# Fitting a nanobody to LAMTOR4

A helical face, flanked by loops and a short stretch of strand, is the surface this nanobody covers on the Ragulator complex protein LAMTOR4 homolog from Dictyostelia. All structures and binding effects here are computed, and none has been tested by experiment.

Target sequence: MSAPDILKDFKGSLTIEQDGSISSASGILQESFYNNKEFASTIISMLHDVNKITSSNNQEFKRMTVSFSEQTFIVTAIGTKIYVVVQ

Starting nanobody: QVKLQESGGGLVQPGGSLRLSCASSVPIDNFFLLGWYRQAPGKQRELVAGIVFLDRTSYADSVKGRFTISRDDAKNTVFLQMNSLTTEDTAVYYCNAKRATSRVIEEYWGQGTQVTVSS

The two are predicted to dock like this:
């Protein structure tokens, strides 16, 4: 598959504000398991722990990828907002 | 129990500087968000500056270029350096911190410190 095909494979997206609220959800991430504060809190907690590791090594965090057998979650932060997509 | 204590407020002339401190009873790397808010009489509390994920800073447009948020993890302290102060910066300044668990986001506030800019 080419790079454009990979970019077209997102099955859902989620935008999490710094307070844990979800400002946008699409695709499979609209389901109640994902579109809720408990999931957002989990993502924030994991991302914070990853940033503690990269900060300790004087490295800049770019993205966190969590792969499951059928789906891959990609999590990134831009400014104070967190973006989650599923491939 | 997490406690946040602000200090460094006071009376200052326009154009002057102040440095606010917020001491935490727990290590500040526990918090994914550390911030300063302010509330002027008759106005809503507003975000002034924040640090997200240890090193991502943001500032309100009204203070950008004049204020700098920073942290000293060894001292469990967050700072707000305030330069080129104007009377519009007069407010009570509050320290804020947020910690995330797998289930909930916990929020903590200090009691506030008064900043008064007056000639």
């Amino acid at each position: 598959m080419s790079a454009p095909d990979i970019l077209k494979d997102f099955k859902g997206s989620l935008t999490i504000e710094q307070d844990g609220s979800i400002s946008s959800a699409s695709g499979i991430l609209q389901e109640s398991f994902y579109n809720n504060k408990e999931f957002a809190s989990t993502i924030i907690s994991m991302l914070h722990d990853v940033n503690k590791i990269t900060s300790s090594n004087n490295q800049e965090f770019k993205r966190m990828t969590v792969s499951f057998s059928e789906q891959t979650f990609i999590v990134t932060a831009i400014g104070t907002k967190i973006y989650v997509v599923v491939q | 129990q997490v406690k946040l204590q602000e200090s460094g407020g006071g009376l200052v002339q326009p154009g002057g500087s102040l440095r606010l401190s917020c001491a935490s009873s727990v290590p500040i790397d526990n918090f994914f968000l550390l911030g300063w808010y302010r509330q002027a009489p008759g106005k809503q509390r507003e975000l002034v500056a924040g640090i997200v994920f240890l090193d991502r800073t943001s500032y309100a447009d009204s203070v950008k270029g004049r204020f700098t948020i920073s942290r000293d993890d060894a001292k469990n302290t967050v700072f707000l350096q305030m330069n080129s102060l104007t009377t519009e910066d007069t407010a009570v300044y509050y320290c804020n911190a947020k910690r995330a668990t797998s289930r909930v986001i916990e929020e903590y506030w200090g009691q506030g410190t008064q900043v008064t800019v007056s000639s």

Numbering runs sequentially along each chain and follows no antibody scheme. Every mutation is in the binder, and each variant is built on the baseline, the best design so far. Only an improvement replaces it.

## 1. Leu33→Trp and Leu54→Phe

Gain, loss or no change from Leu33→Trp in CDR1 with Leu54→Phe in CDR2? A predicted gain, and both enter the baseline.

Leu33 only grazes target Gln18, whereas tryptophan rests against it. Phe54 keeps leucine's contacts with target His48 and Lys52 and adds Asn51 and Ser55. Binder Asp29 also gains a salt bridge to target Lys52, while binder Arg56 and Lys98 gain hydrogen bonds to target Asn51 and Gln18, respectively. The larger rings probably cover the surface better, though we cannot credit either alone.

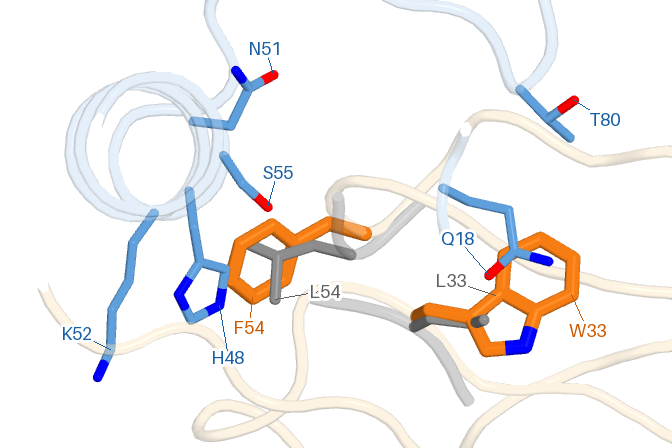
Leu33→Trp and Leu54→Phe, old side chains gray and new ones orange, with target residues including Gln18, His48 and Lys52 in blue. Throughout, dashed lines are the polar contacts of just the one model drawn; only those that persist from model to model count as bonds in the text.

## 2. Phe53→Lys, Phe54→Tyr and Ser102→Arg

If we introduce Phe53→Lys and Phe54→Tyr in CDR2, with Ser102→Arg in CDR3, should the binder improve? No, expect a steep decline.

In the baseline, Phe53 sits among target Ile44, Leu47, Ala77 and Ile82, Phe54 lies along the helix, and Ser102 makes a backbone hydrogen bond with target Thr42. The variant cannot be placed reliably, so its contacts are unknown. Forcing a charged lysine into a hydrophobic patch is one plausible cause.

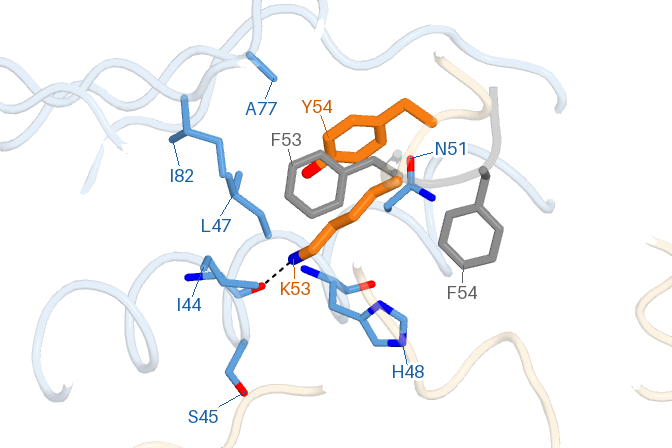
Phe53→Lys and Phe54→Tyr, with target Ile44, Leu47, His48 and Ile82.

## 3. Phe32→Tyr

Is Phe32→Tyr in CDR1 likely to hurt the interaction? No, it is predicted to help, and it joins the baseline.

The ring stays against target Ile44 and His48, and its contact with Gln18 becomes a hydrogen bond to that residue's backbone. The added hydroxyl seems to supply a polar anchor while preserving the aromatic fit.

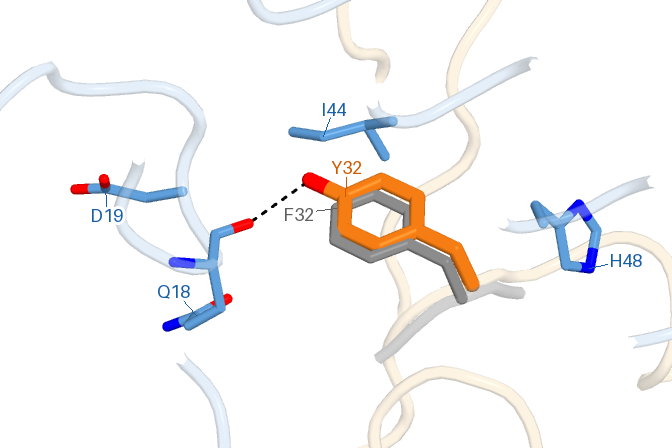
Phe32→Tyr, with target Gln18, Ile44 and His48.

## 4. Phe53→Leu

If we make Phe53→Leu, does binding suffer? Yes, predicted binding weakens, so the baseline stands.

Leucine holds target Leu47 and His48 but loses Ile44, Asn51, Ala77 and Ile82. Binder Phe54 moves from target His48 and Lys52 toward Val50 and Phe61. The smaller side chain probably leaves the hydrophobic patch underfilled in this setting.

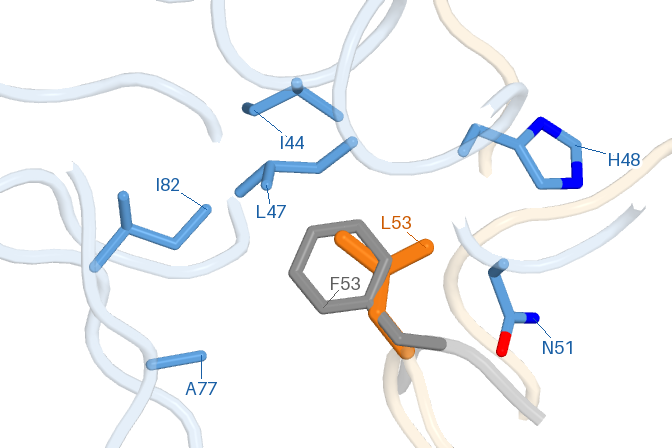
Phe53→Leu, with target Ile44, Leu47, Ala77 and Ile82.

## 5. Val104→Leu

What's the verdict on Val104→Leu in CDR3? Neutral: predicted binding is about the same, and valine stays.

Either residue makes a backbone hydrogen bond with target Ser41. A main-chain contact presumably has little to gain from an extra side-chain carbon.

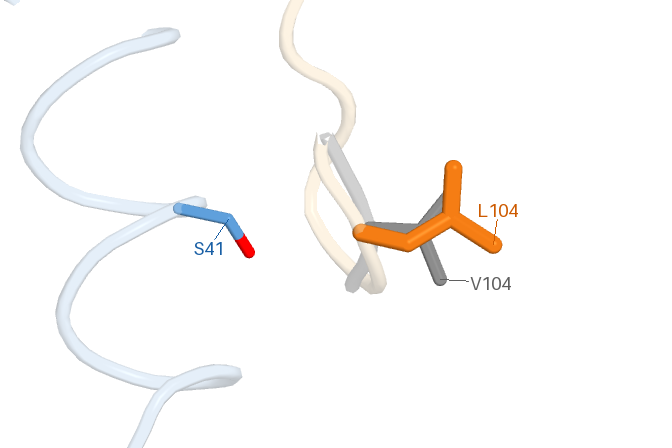
Val104→Leu, with target Ser41.

## 6. Phe53→Tyr

Gain, loss or no change from Phe53→Tyr? A predicted loss.

Tyrosine keeps target Ala77 and Ile82 and hydrogen-bonds to the backbone of Thr80, but leaves Ile44, Leu47, His48 and Asn51 on the helix. Binder Phe54 shifts as well. Satisfying the hydroxyl appears to draw the ring from its seat, so a new hydrogen bond can cost more than it returns.

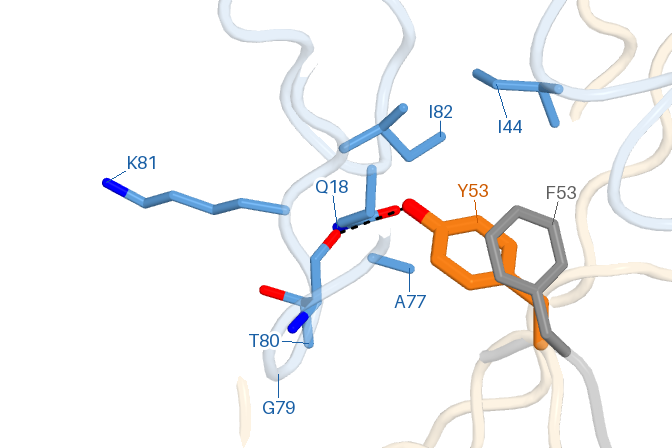
Phe53→Tyr, with target Ile44, Ala77, Thr80 and Ile82.

## 7. Lys98→Arg

If we introduce Lys98→Arg in CDR3, should we expect improvement? No, expect no meaningful change, and lysine remains.

Both side chains hydrogen-bond to target Gln18 and lie against Asp19. Long and positively charged, they seem equally suited to the edge of this acidic loop.

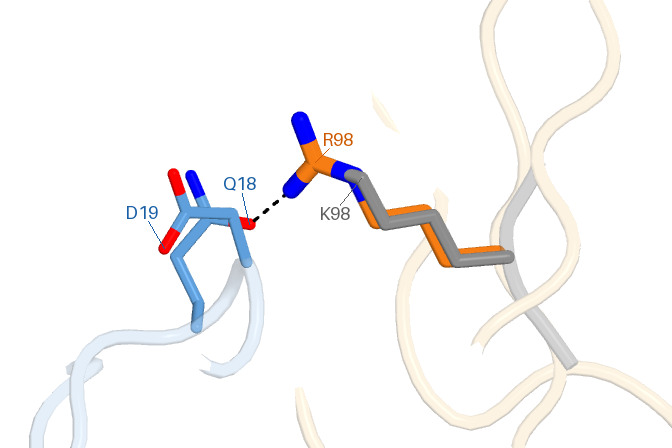
Lys98→Arg, with target Gln18 and Asp19.

## 8. Asn30→Leu

Could you say whether Asn30→Leu in CDR1 is likely to hurt? No harm or benefit is predicted, so we keep asparagine.

Both residues merely brush target His48. With so little contact, trading a polar side chain for a greasy one probably matters little.

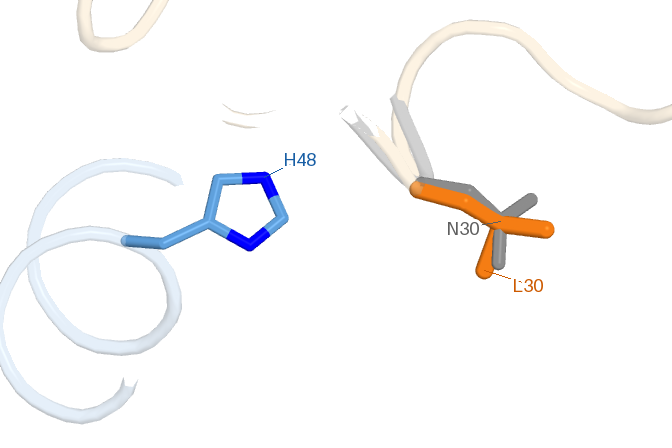
Asn30→Leu, with target His48.

## 9. Phe54→Arg

Would binding suffer from Phe54→Arg? Yes, it is predicted to suffer badly.

Phenylalanine lies across target His48, Asn51, Lys52 and Ser55, while arginine finds no lasting partner. Binder Asp29 also stops leaning on target Lys52. Losing the ring's surface, and bringing a positive charge near that lysine, could both contribute.

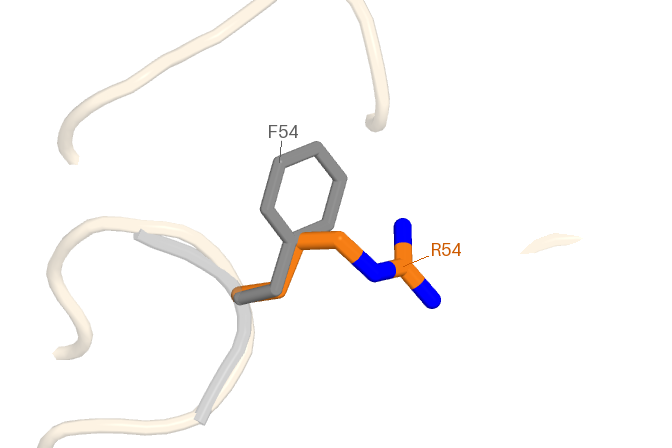
Phe54→Arg, with the old binder laid onto the new pose and no target residue near enough to draw.

## 10. Val52→Phe, Phe53→Leu and Arg56→His

What's the verdict on Val52→Phe, Phe53→Leu and Arg56→His, all in CDR2? Favorable: predicted binding improves, and all three enter the baseline.

Where valine meets only target Thr80, Phe52 also reaches Gln18 and Ile82. Leu53 again keeps just target Leu47 and His48, and His56 retains target Gly79 but loses Ala77. Binder Phe54 moves toward target Val50 and Phe61, gaining a backbone hydrogen bond with Asn51.

Phe53→Leu alone is a loss, so its companions make the difference. Perhaps the new ring compensates by covering target Ile82, which leucine vacates.

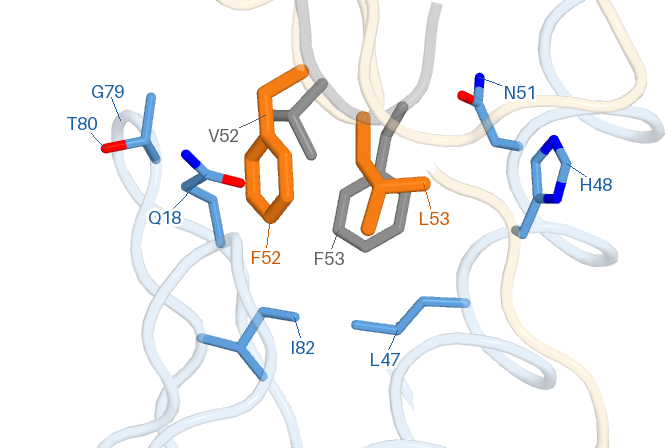
Val52→Phe and Phe53→Leu, with target Gln18, Leu47, His48, Thr80 and Ile82.

## 11. Tyr32→Gly and Trp33→Ile

Gain, loss or no change from Tyr32→Gly with Trp33→Ile? A large predicted loss.

Glycine gives up tyrosine's hydrogen bond to target Gln18 and its close fit against Ile44 and His48. Ile33 still meets target Gln18, but binder Lys98 loses its hydrogen bond there, and binder Phe52 leaves target Ile82. The CDR1 rings may therefore help seat the other loops.

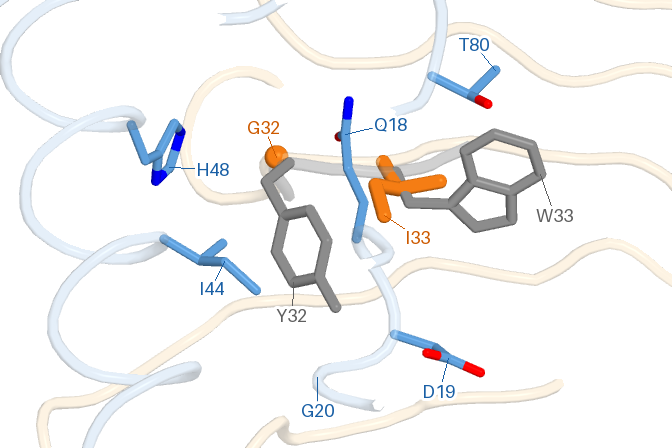
Tyr32→Gly and Trp33→Ile, with target Gln18, Ile44 and His48.

## 12. Tyr32→Leu and Leu53→Ile

If we introduce Tyr32→Leu and Leu53→Ile, should the binder improve? No, expect a sharp decline.

In the baseline, Tyr32 links the target's Gln18 loop to its helix, and Leu53 touches target Leu47 and His48. No trustworthy arrangement emerges for the variant. Leucine lacks tyrosine's hydroxyl, and isoleucine branches closer to the backbone, so either change could spoil the fit.

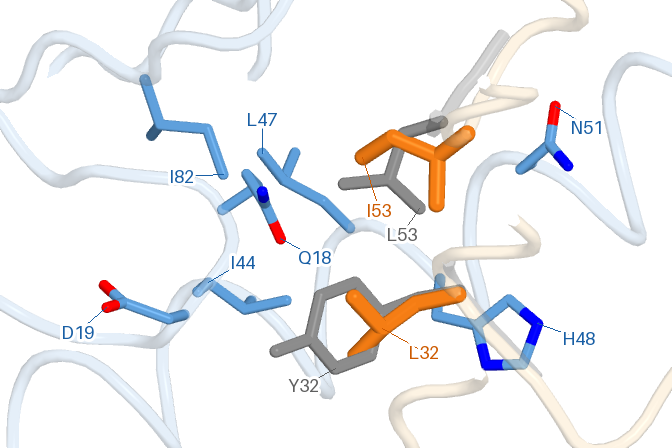
Tyr32→Leu and Leu53→Ile, with target Gln18, Ile44, Leu47 and His48.

## 13. Phe54→Trp and Ala100→Gln

Are Phe54→Trp and Ala100→Gln likely to hurt the interaction? Yes, the prediction is that they do.

Trp54 keeps phenylalanine's partners, including target Leu47, Val50 and Phe61. In CDR3, Gln100 trades target Ile44 for Ser41 and hydrogen-bonds to Ser45, but binder Thr101 and Ser102 lose their backbone hydrogen bonds with target Ser41 and Thr42. The bulkier glutamine may displace the loop, although tryptophan could share the blame.

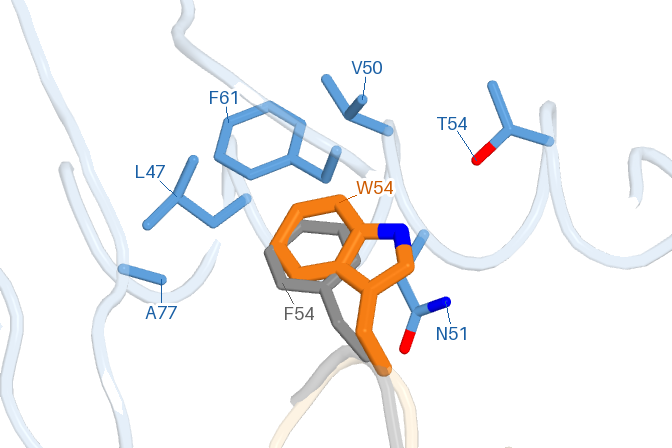
Phe54→Trp, with target Leu47, Val50, Asn51 and Phe61.

## 14. Asn30→Arg

If we make Asn30→Arg, does binding suffer? No, it is expected to hold steady, leaving the baseline as it is.

Arginine, like asparagine, only skims target His48, again suggesting a peripheral position. Binder Phe31 loses its backbone hydrogen bond with that histidine, at no evident cost.

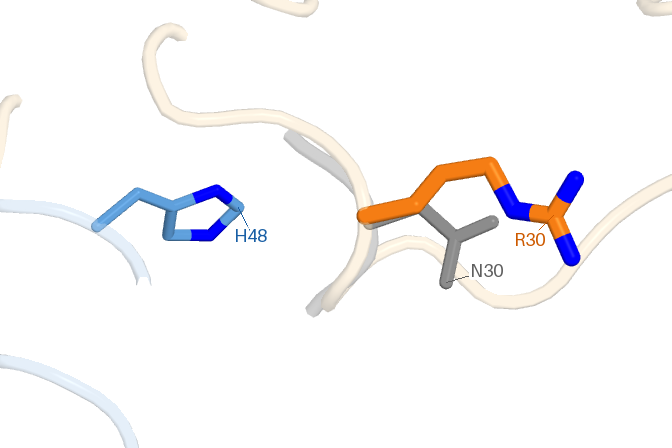
Asn30→Arg, with target His48.

## 15. Tyr32→Asp and Val104→Ile

What's the verdict on Tyr32→Asp with Val104→Ile? Unfavorable, with weaker predicted binding.

Asp32 still touches target Ile44 and His48 but lacks the hydrogen bond to Gln18, and Ile104 loses the backbone bond with target Ser41. Binder Phe54 slips off target Val50 and Phe61. A salt bridge gained between binder Asp29 and target Lys52 apparently cannot repay these losses.

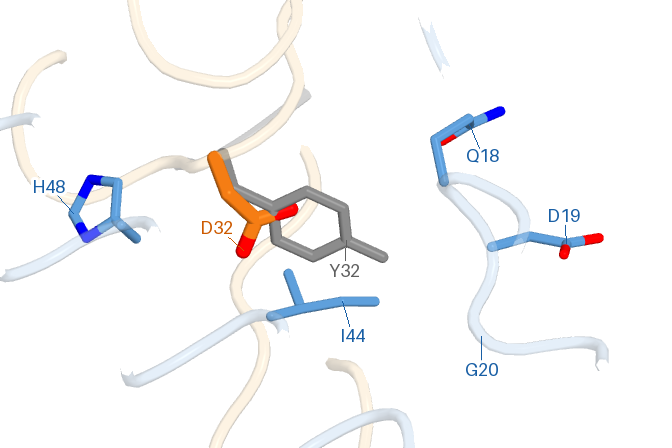
Tyr32→Asp, with target Gln18, Ile44 and His48.

## 16. Phe52→Thr

Gain, loss or no change from Phe52→Thr? A predicted loss.

Threonine keeps target Thr80 but falls short of Gln18 and Ile82, while binder His56 gains a hydrogen bond to the backbone of target Gly79. Because this mutation comes alone, it supports the idea that the reach of the Phe52 ring matters.

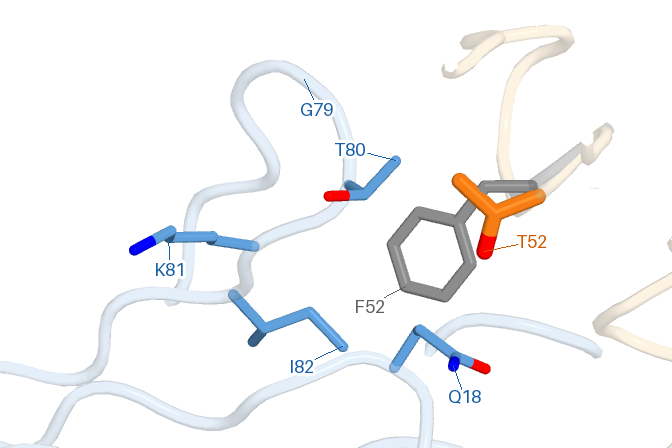
Phe52→Thr, with target Gln18, Thr80 and Ile82.

## 17. Asp29→Asn, Phe52→Trp and Ser58→Arg

Should we expect improvement from Asp29→Asn in CDR1 with Phe52→Trp and Ser58→Arg in CDR2? No, expect a large decline.

Asn29 preserves the backbone hydrogen bond with target His48. Trp52 keeps phenylalanine's partners and bonds to the backbone of target Gly79, which binder His56 no longer touches. Arg58 meets target Thr80 more fully than serine does. These contacts do not explain so large a drop.

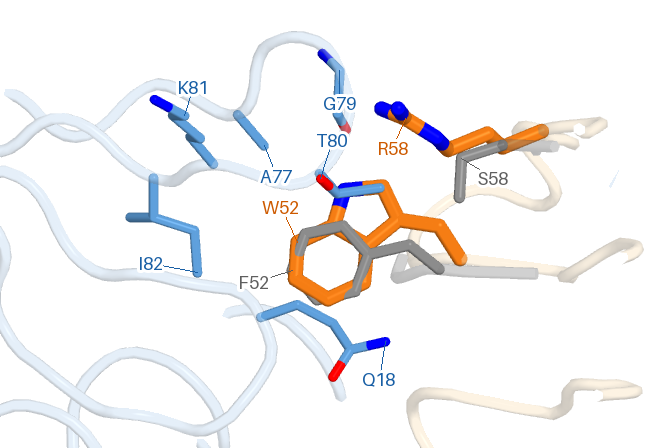
Phe52→Trp and Ser58→Arg, with target Gln18, Gly79, Thr80 and Ile82.

## 18. Phe52→Asn, Phe54→Leu and Ser102→Gly

Would you expect Phe52→Asn, Phe54→Leu and Ser102→Gly to hurt the interaction? Yes, the predicted damage is severe.

Asn52 exchanges the ring's contacts for a hydrogen bond to the backbone of target Gly79. Leu54 loses target Leu47 and Val50 and the backbone bond with Asn51. Gly102 bonds with target Ser41 instead of Thr42. Removing both rings probably thins the hydrophobic core, and glycine may loosen CDR3.

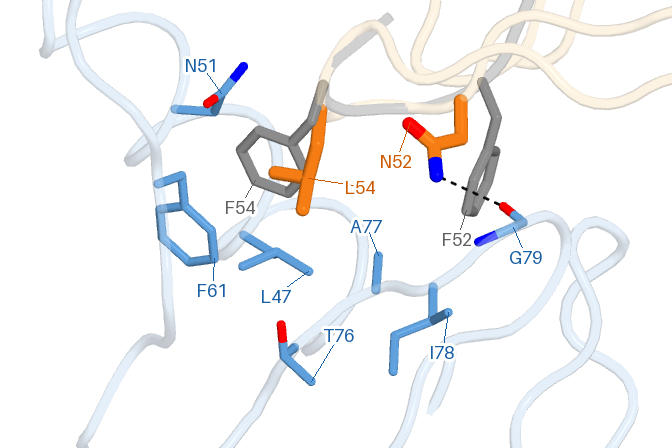
Phe52→Asn and Phe54→Leu, with target Leu47, Asn51, Phe61 and Gly79.

## 19. Trp33→Leu, Leu53→Phe and Phe54→Leu

If we make Trp33→Leu, Leu53→Phe and Phe54→Leu, does binding suffer? Yes, predicted binding falls a long way.

All three restore starting residues. Phe53 regains its broad hydrophobic seat, but Leu54 meets only target Asn51 and Lys52, abandoning Leu47, Val50, Phe61 and Ala77. Leu33 still touches target Gln18, though binder Lys98 loses its hydrogen bond there. A ring at binder position 53 seems no substitute for those at 33 and 54.

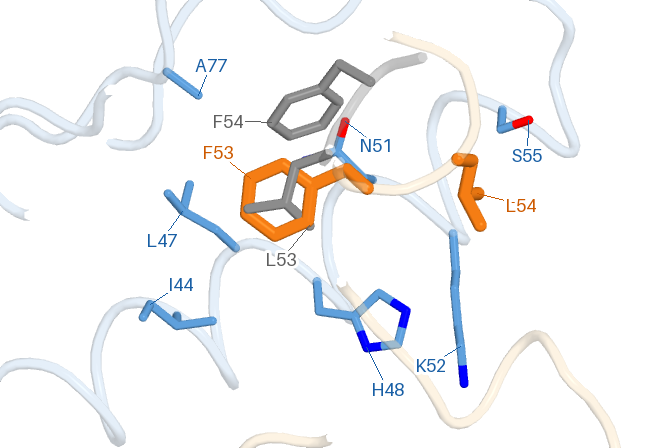
Leu53→Phe and Phe54→Leu, with target Ile44, Leu47, Asn51 and Lys52.

## What the target asks of a binder

The best design is variant 10, predicted to bind far better than the start. It carries Phe32→Tyr, Leu33→Trp, Val52→Phe, Phe53→Leu, Leu54→Phe and Arg56→His.

Final sequence: QVKLQESGGGLVQPGGSLRLSCASSVPIDNFYWLGWYRQAPGKQRELVAGIFLFDHTSYADSVKGRFTISRDDAKNTVFLQMNSLTTEDTAVYYCNAKRATSRVIEEYWGQGTQVTVSS

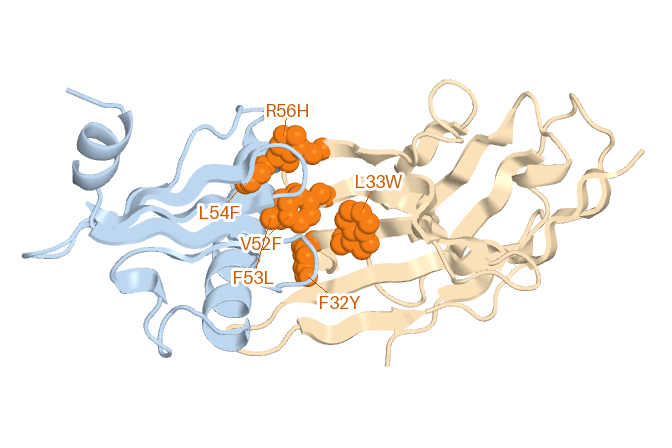
The final complex, target in pale blue and binder in pale orange, with side chains that differ from the start as orange spheres.

The predictions favor an aromatic core in CDR1 and CDR2. Binder Tyr32 covers target Ile44 and His48 while bonding to the Gln18 backbone. Binder Phe52 reaches target Ile82, and binder Phe54 covers target Leu47, Val50 and Phe61. Trp33 belongs to this favored set, though it is never changed alone. Position 53 prefers a nonpolar side chain: phenylalanine beside Val52, with leucine serving once Phe52 and His56 are present.

In CDR3, the predictions favor keeping the backbone hydrogen bonds with target Ser41 and Thr42, perhaps helped by a small residue at binder position 100. Binder position 98 accepts lysine or arginine, 104 accepts valine or leucine, and 30 tolerates varied chemistry.

They disfavor charged side chains at binder positions 53 and 54, shrinking the rings at 32, 52 or 54, and gaining a hydrogen bond at the expense of hydrophobic contact.